The target was a DUF2218 domain-containing protein from Pseudomonas.

Target sequence: MTISTARITTATPSRYITRLCKHWGHKFEVTFDEQKGLIQFPAGTCQLEAQDGVLLAKIEFPSEDLEKMEEVVADHLQRMGSGEALIIEWARA

Starting nanobody (VHH), numbered sequentially along the chain: EVQLVESGGGVVQPGRSLRLSCAASGFLFNDYYIHWVRQAPGKGLEWIGNITRRGKTFYNPSLKSLVTISRDDSTNTLYLQMNSLRAEDTAIYYCARADPDNIFFPISGFDYWGKGTLVTVSS

Modelled complex:
Amino acid sequence: MTISTARITTATPSRYITRLCKHWGHKFEVTFDEQKGLIQFPAGTCQLEAQDGVLLAKIEFPSEDLEKMEEVVADHLQRMGSGEALIIEWARA
Amino acid sequence: EVQLVESGGGVVQPGRSLRLSCAASGFLFNDYYIHWVRQAPGKGLEWIGNITRRGKTFYNPSLKSLVTISRDDSTNTLYLQMNSLRAEDTAIYYCARADPDNIFFPISGFDYWGKGTLVTVSS
């Protein structure tokens, strides 16, 4: 299992948590509130945390899946933003 | 109506290159993942790869050195460039659509398929 993180500048981090967790709650086990979200996939997890002006994203997956899941999570976050252009850069531990 | 139409197949000599096209219509091109898949005579389906709307490519590791996938959003078309073709690359080549939330079951989760285009690598 390998961890990747992104620190995403946005004025509305809680909105992304709520929208993404509601979206994926149809398929996966999800728990969330306005400050934190956890999405449990079959092969790994995505954790979300709201801070002042920042959305923190942390994913943990097998190394062979991590690049794909970085792209999947980034793509879905951008879809949740209603036209806001997010800069999402992943950092591996 | 969702449509995926592959083209560009034909007979090609070993060592040559070929580019296939997949024209998509009837859905928002950027809302789905579209993949290339092939099936050699008498074999199962083999996933080739995809490209996301953000431009990221993912390939079957066994084919990565032989193929390049690209997209043209203005024409809703995917391309598969194949180089240094060998006889074992003879197959029907398909494009197939996946819901972006169907992450862990790539081929079994594809909901619409083209009819395919035949590539024959022969002298």

All structures and binding outcomes described here were computed, and none rests on an experimental measurement.

Trial 1 introduced F104M into the starting design, the first template (the best design so far). The binder's Phe104, in CDR3, lay against target Phe41, Pro42, Ala43 and Met69. The variant's affinity was estimated to be close to that of the template, which was retained. Met104 touched target Asp65 and Met69, suggesting that a flexible hydrophobic chain could stand in for the ring.

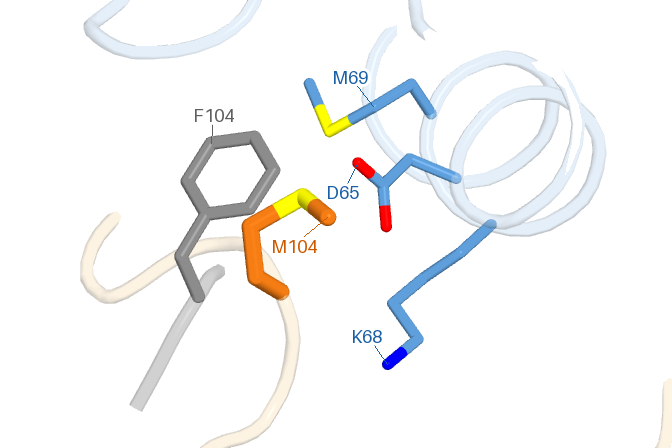
F104M near target Asp65, Lys68 and Met69, with the old binder laid onto the new pose (old side chain gray, new one orange, target residues blue). In every panel, a dashed line is a polar contact in that particular model; the description keeps to bonds found in a majority of the models.

Trial 2 made D101P in CDR3, where Asp101 hydrogen-bonded to target His23, Trp24 and His76 and rested against His23 and Lys27. With D101P in place, the binder was predicted to bind far worse, and the mutation was dropped. No reliable pose emerged. Proline's side chain cannot accept hydrogen bonds, so the loop probably lost a polar anchor.

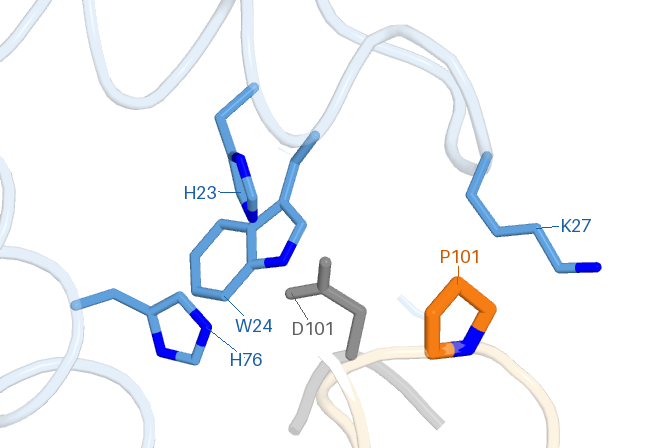
D101P with target His23, Trp24, Lys27 and His76.

Trial 3, D101W, replaced the same aspartate, the partner of target His23, Trp24 and His76. When introduced into the template, it greatly impaired predicted binding and was not kept. The binder could not be placed with confidence. A bulky indole presumably could not substitute for a compact carboxylate among several hydrogen-bond donors.

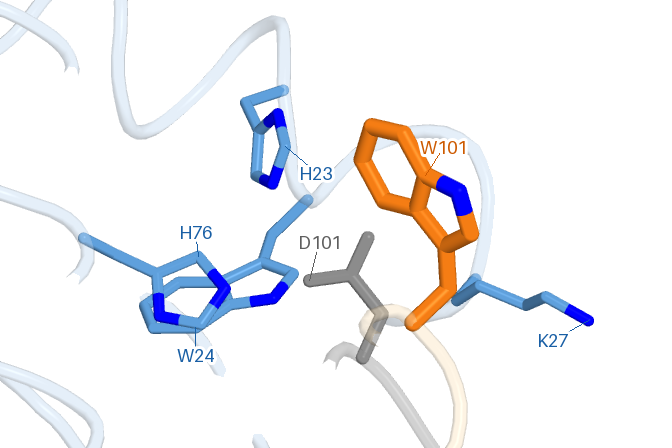
D101W with target His23, Trp24, Lys27 and His76.

Trial 4 tested F105W at a CDR3 phenylalanine that had no persistent target contact. As long as F105W was included, the binder was expected to outbind the template, and this variant took its place. Trp105 packed against target Lys68, which also gained a hydrogen bond to the backbone of binder Phe104, while binder Asn30 and Asp31 lost their links to target Arg79. The larger ring probably reached the aliphatic stretch of the lysine where phenylalanine fell short.

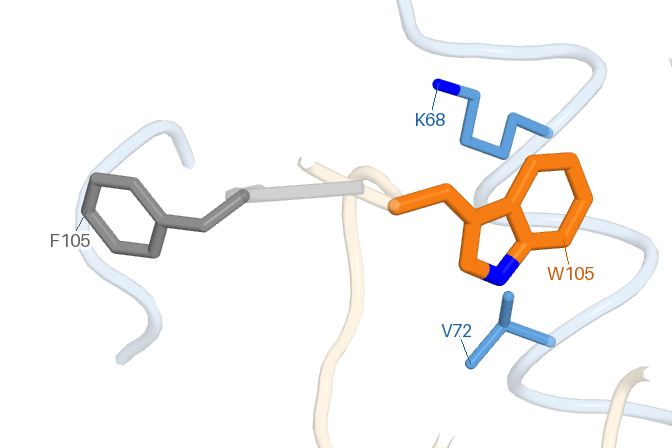
F105W near target Lys68 and Val72, with the old binder laid onto the new pose.

Trial 5 examined N102H in CDR3, where Asn102 only grazed target Lys27. The prediction was that, if this mutation were made, binding would probably be compromised, so Asn102 stayed. His102 made the same marginal contact, leaving the decline unexplained.

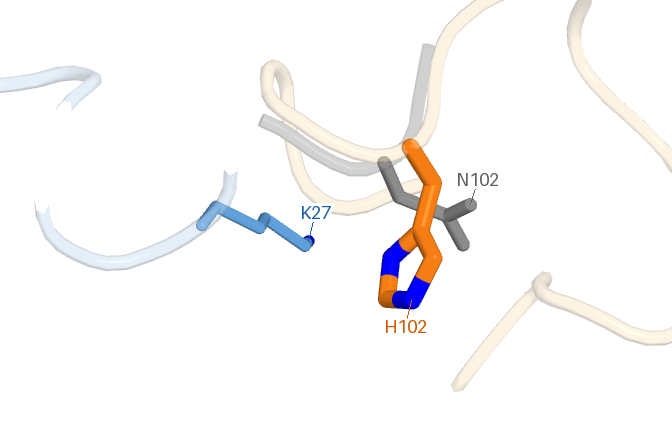
N102H beside target Lys27.

Trial 6 made A98G at the base of CDR3, where Ala98 did not steadily engage the target. The variant's affinity was estimated to be higher than that of the template, and A98G was carried forward. Gly98 also stayed clear of the target, but binder Tyr33 gained packing against target Asp75, as did binder Arg53 against target Arg79. Binder Asn102 formed a hydrogen bond to target Lys27, while the backbone bond from Phe104 to target Lys68 disappeared. Removing the methyl group may have let the loops settle differently.

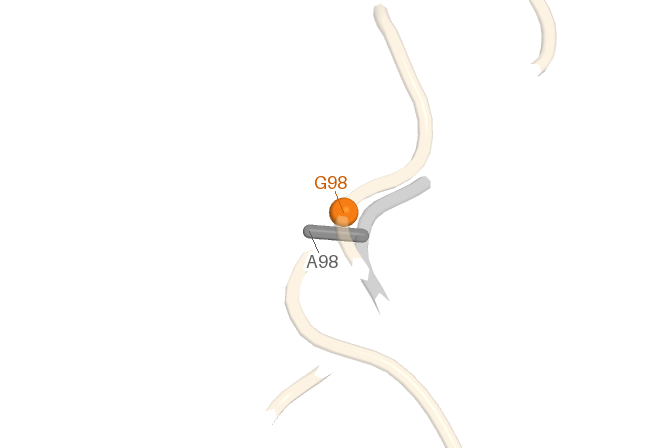
A98G, with no target residue close enough to draw.

Trial 7, R53E, reversed a charge in CDR2. Arg53 formed a salt bridge with target Asp75 and lay against both it and the like-charged Arg79. With R53E in place, modelled binding was far worse, and the template stood. Glu53 merely brushed Arg79, and binder Arg54 lost its packing on Asp75. Trading a salt bridge for an acid near Asp75 apparently outweighed any relief of repulsion from Arg79.

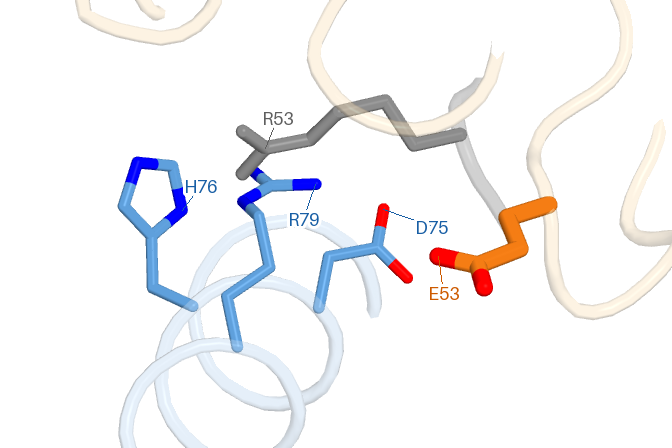
R53E with target Asp75, His76 and Arg79.

Trial 8 placed Y33W in CDR1, where Tyr33 both hydrogen-bonded to and leaned on target Asp75. Once introduced, the mutation impaired predicted binding and was set aside. Trp33 touched target Glu71, Val72 and Asp75 without making the hydrogen bond, and CDR3 lost contacts with target Lys27, Phe28 and Ala43. The broader ring seemed a poor exchange for the phenolic hydroxyl and may have displaced the neighboring loop.

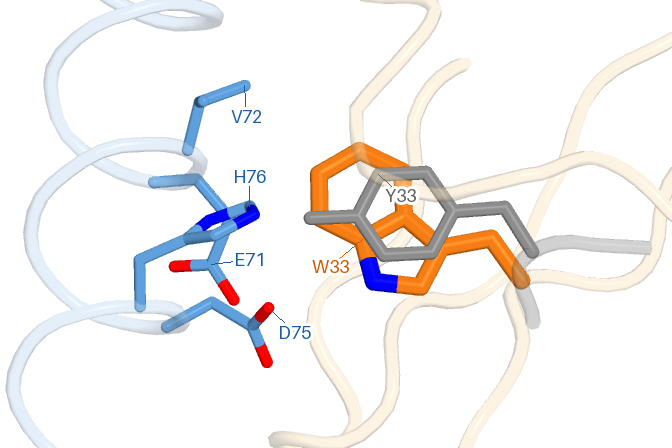
Y33W with target Glu71, Val72, Asp75 and His76.

Trial 9 tested K56H in CDR2. Lys56 ran alongside target Glu67 and Glu71, forming a salt bridge with the former. As long as it carried K56H, the binder was expected to underperform the template, so lysine was retained. His56 packed against and hydrogen-bonded to Glu71 but no longer reached Glu67. A shorter, mostly neutral side chain probably suited this acidic helix less well.

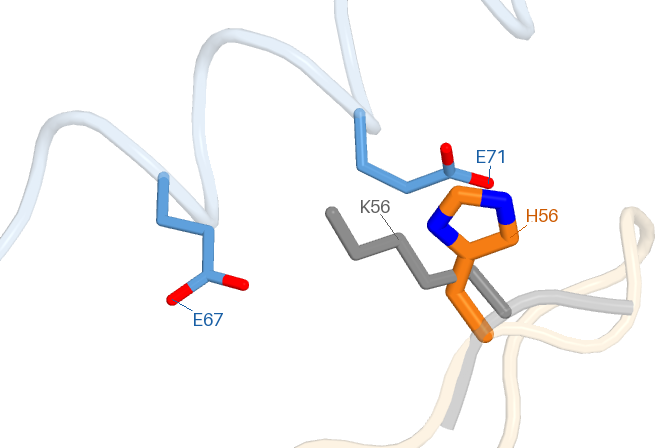
K56H beside target Glu67 and Glu71.

Trial 10, W105M, replaced the tryptophan resting on target Lys68. Were this mutation made, binding would be severely compromised according to the prediction, and it was not adopted. Met105 found no lasting contact. Binder Asp101 gained a salt bridge to target Lys27 and binder Phe104 met Lys68, but CDR3 lost packing on target His23 and Phe28, along with the Asn102 hydrogen bond. The broad indole may therefore have helped position the whole loop.

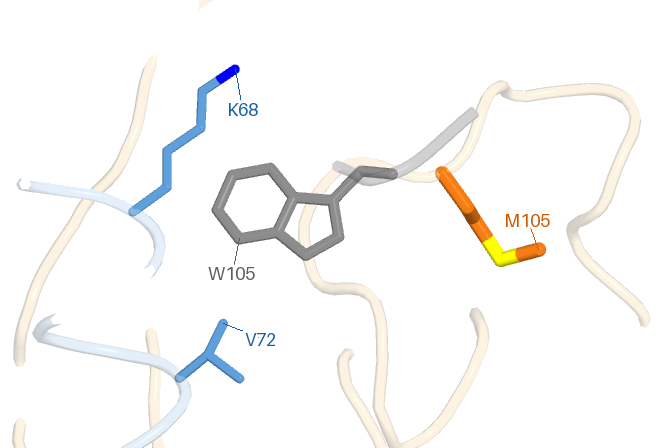
W105M with target Lys68 and Val72.

Trial 11 made F58H in CDR2, where Phe58 covered target Glu67, Lys68 and Glu71. The variant's affinity was estimated to be lower than that of the template, which was kept. His58 touched both glutamates but not Lys68, and binder Lys56 lost its packing against Glu67. The smaller, more polar ring likely covered the aliphatic parts of these charged side chains less fully.

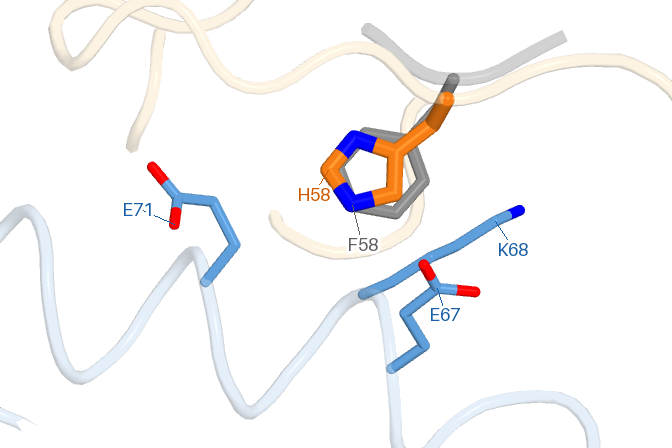
F58H with target Glu67, Lys68 and Glu71.

Trial 12, W105Y, exchanged the indole lying on target Lys68 for a phenol. With W105Y in place, the binder was predicted to bind much more weakly, and Trp105 remained. Tyr105 made no consistent contact, and target Lys27 traded its hydrogen bond with binder Asn102 for a salt bridge with binder Asp101. Taken with the phenylalanine and methionine results, this suggested that neither aromaticity nor hydrophobicity sufficed without tryptophan's size and shape.

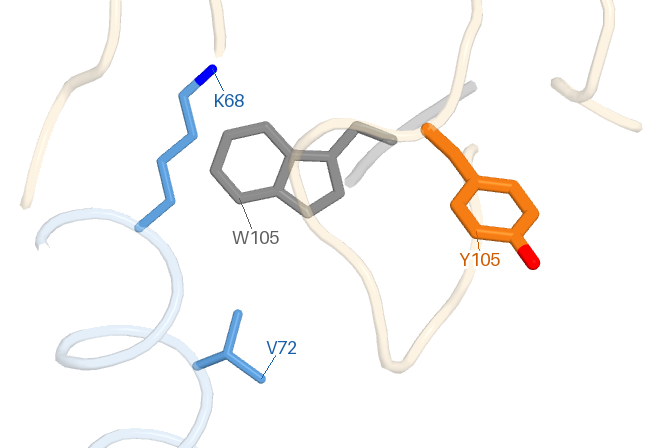
W105Y with target Lys68 and Val72.

Trial 13, R53N, put a neutral amide in place of the arginine that paired with target Asp75 and lay beside Arg79. When introduced into the template, it weakened computed binding and was discarded. Asn53 only skimmed those residues. The backbone of binder Asp31 gained a hydrogen bond to Arg79, while binder Asp101 lost packing on target His23. Losing the salt bridge appeared costly even without charge reversal.

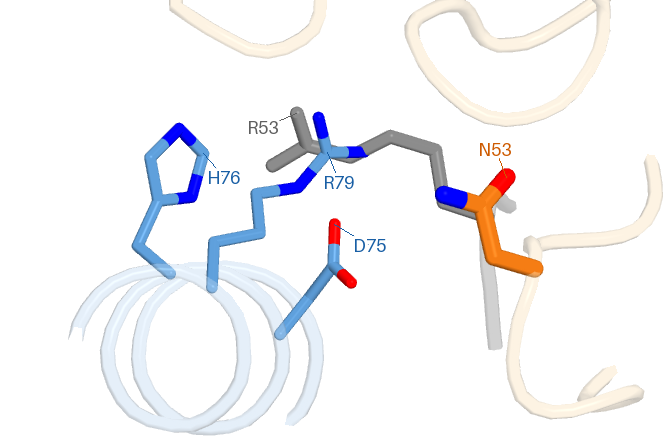
R53N with target Asp75, His76 and Arg79.

Trial 14 tested F29L in CDR1, where Phe29 had no sustained contact with the target. Provided F29L was included, the binder was expected to outbind the template by a wide margin, and the variant became the new template. Leu29 likewise made no lasting contact, and binder Arg54 lost its packing against target Glu71. The contacts did not explain the gain, although altered packing within CDR1 was a possibility.

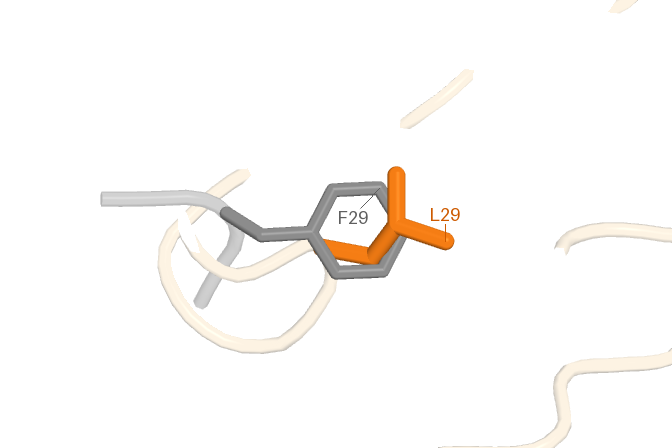
F29L, with no target residue close enough to draw.

Trial 15 examined N30D in CDR1. In the current template, Asn30 hydrogen-bonded to target Arg79 through its backbone. If N30D were made, predicted binding would be essentially untouched, so the template was unchanged. Asp30 preserved the bond, although binder Phe104 lost contact with target Met69. A main-chain interaction plausibly had little to gain from an added side-chain charge.

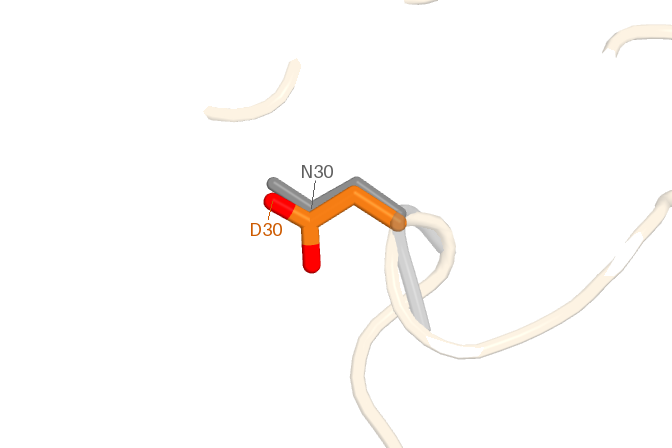
N30D, shown without target residues.

Trial 16 made P100L in CDR3, where Pro100 lightly touched target His76. The variant's affinity was estimated to be far below that of the template, and proline was kept. Leu100 reached target Arg79, and binder Arg54 regained packing on target Glu71. However, the binder lost the Asp31 salt bridge to target Arg79, the Tyr33 packing on target Asp75 and the Asn102 hydrogen bond to target Lys27. Proline probably maintained a loop shape that supported these contacts.

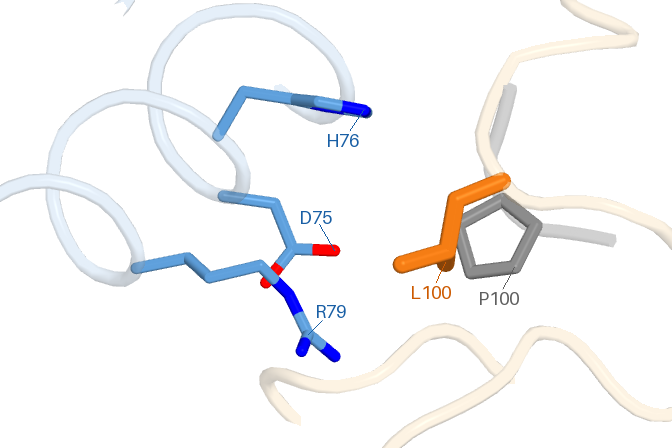
P100L with target Asp75, His76 and Arg79.

Trial 17, N30S, shortened the binder residue whose backbone bonded to target Arg79. With N30S in place, modelled binding was about the same, and the template kept Asn30. Ser30 made the same bond, consistent with a position indifferent among the small polar side chains tried.

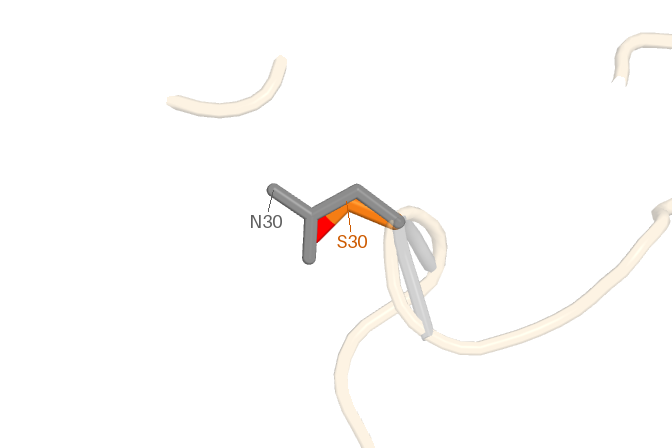
N30S, shown without target residues.

Trial 18 placed R54Y in CDR2, where Arg54 formed a salt bridge with target Glu71 and lay across Ala74 and Asp75. Introducing it sharply impaired predicted binding, so it was not retained. Tyr54 packed against target Asp75 and Gln78, with no salt bridge. CDR3 gained contacts with target Lys68 and Pro42 but lost one with Asp65, while binder Asn30 lost its bond to target Arg79 and binder Arg53 its packing on Asp75. Aromatic packing apparently could not replace charge pairing with Glu71.

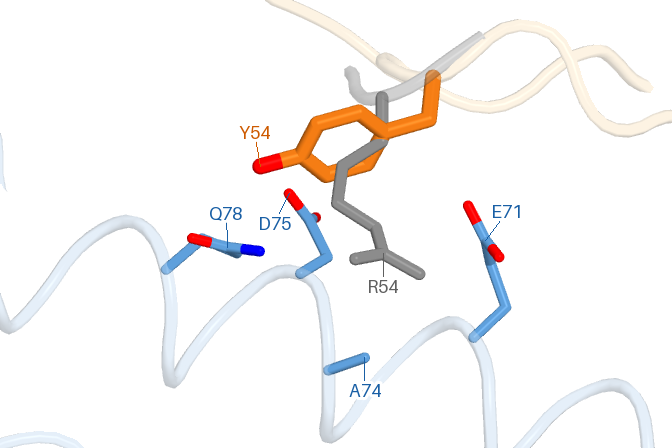
R54Y with target Glu71, Ala74, Asp75 and Gln78.

Trial 19, R53Y, replaced the arginine that bridged to target Asp75 and packed against Asp75 and Arg79. As long as R53Y was present, the binder was expected to fall far short of the template, which was retained. Tyr53 still lay against both residues and made a backbone hydrogen bond to Asp75. All three substitutions at this position removed the salt bridge, pointing to positive charge as the likely requirement.

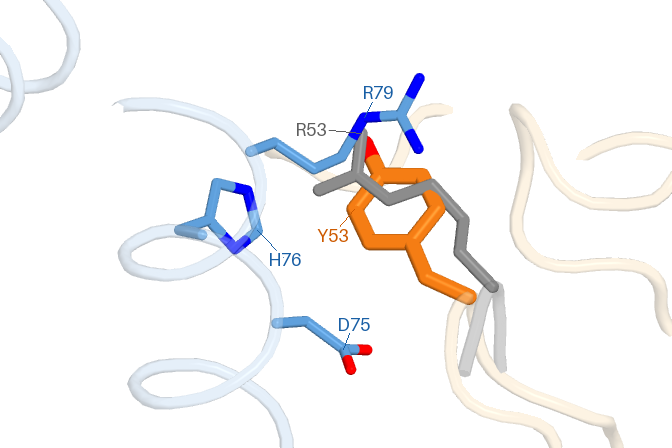
R53Y with target Asp75, His76 and Arg79.

The best design overall was F29L+A98G+F105W, which had a confidently modelled interface and was predicted to bind far better than the starting nanobody.

Final sequence: EVQLVESGGGVVQPGRSLRLSCAASGFLLNDYYIHWVRQAPGKGLEWIGNITRRGKTFYNPSLKSLVTISRDDSTNTLYLQMNSLRAEDTAIYYCARGDPDNIFWPISGFDYWGKGTLVTVSS

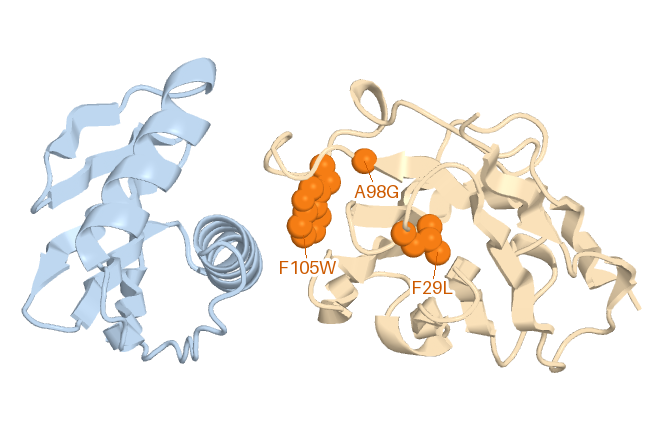
The final complex, with the target pale blue, the binder pale orange and the side chains changed by F29L+A98G+F105W as orange spheres.

The predictions favored a binder that met the target's acidic helix with long, positive CDR2 side chains: Arg53, Arg54 and Lys56, paired with target Asp75, Glu71 and Glu67, respectively. Beside them, they preferred binder Tyr33, hydrogen-bonded to target Asp75, and the nonpolar ring of binder Phe58 over target Glu67, Lys68 and Glu71. Binder Asp31 supplied a countercharge for target Arg79.

In CDR3, they favored the compact Asp101 among target His23, Trp24 and His76, and tryptophan at position 105 against target Lys68. Binder Ile103 and Phe104 together covered a hydrophobic patch of target Phe28, Phe41, Ala43, Phe61 and Met69, although Ile103 was never varied. Methionine was tolerated at binder position 104, as were aspartate and serine at position 30. Binder Leu29, Gly98 and Pro100 were preferred despite little or no target contact, possibly through loop shape. The predictions argued against removing the CDR2 charges, putting proline or tryptophan at 101, enlarging residues 33, 100 or 102, and shrinking the rings at 58 or 105.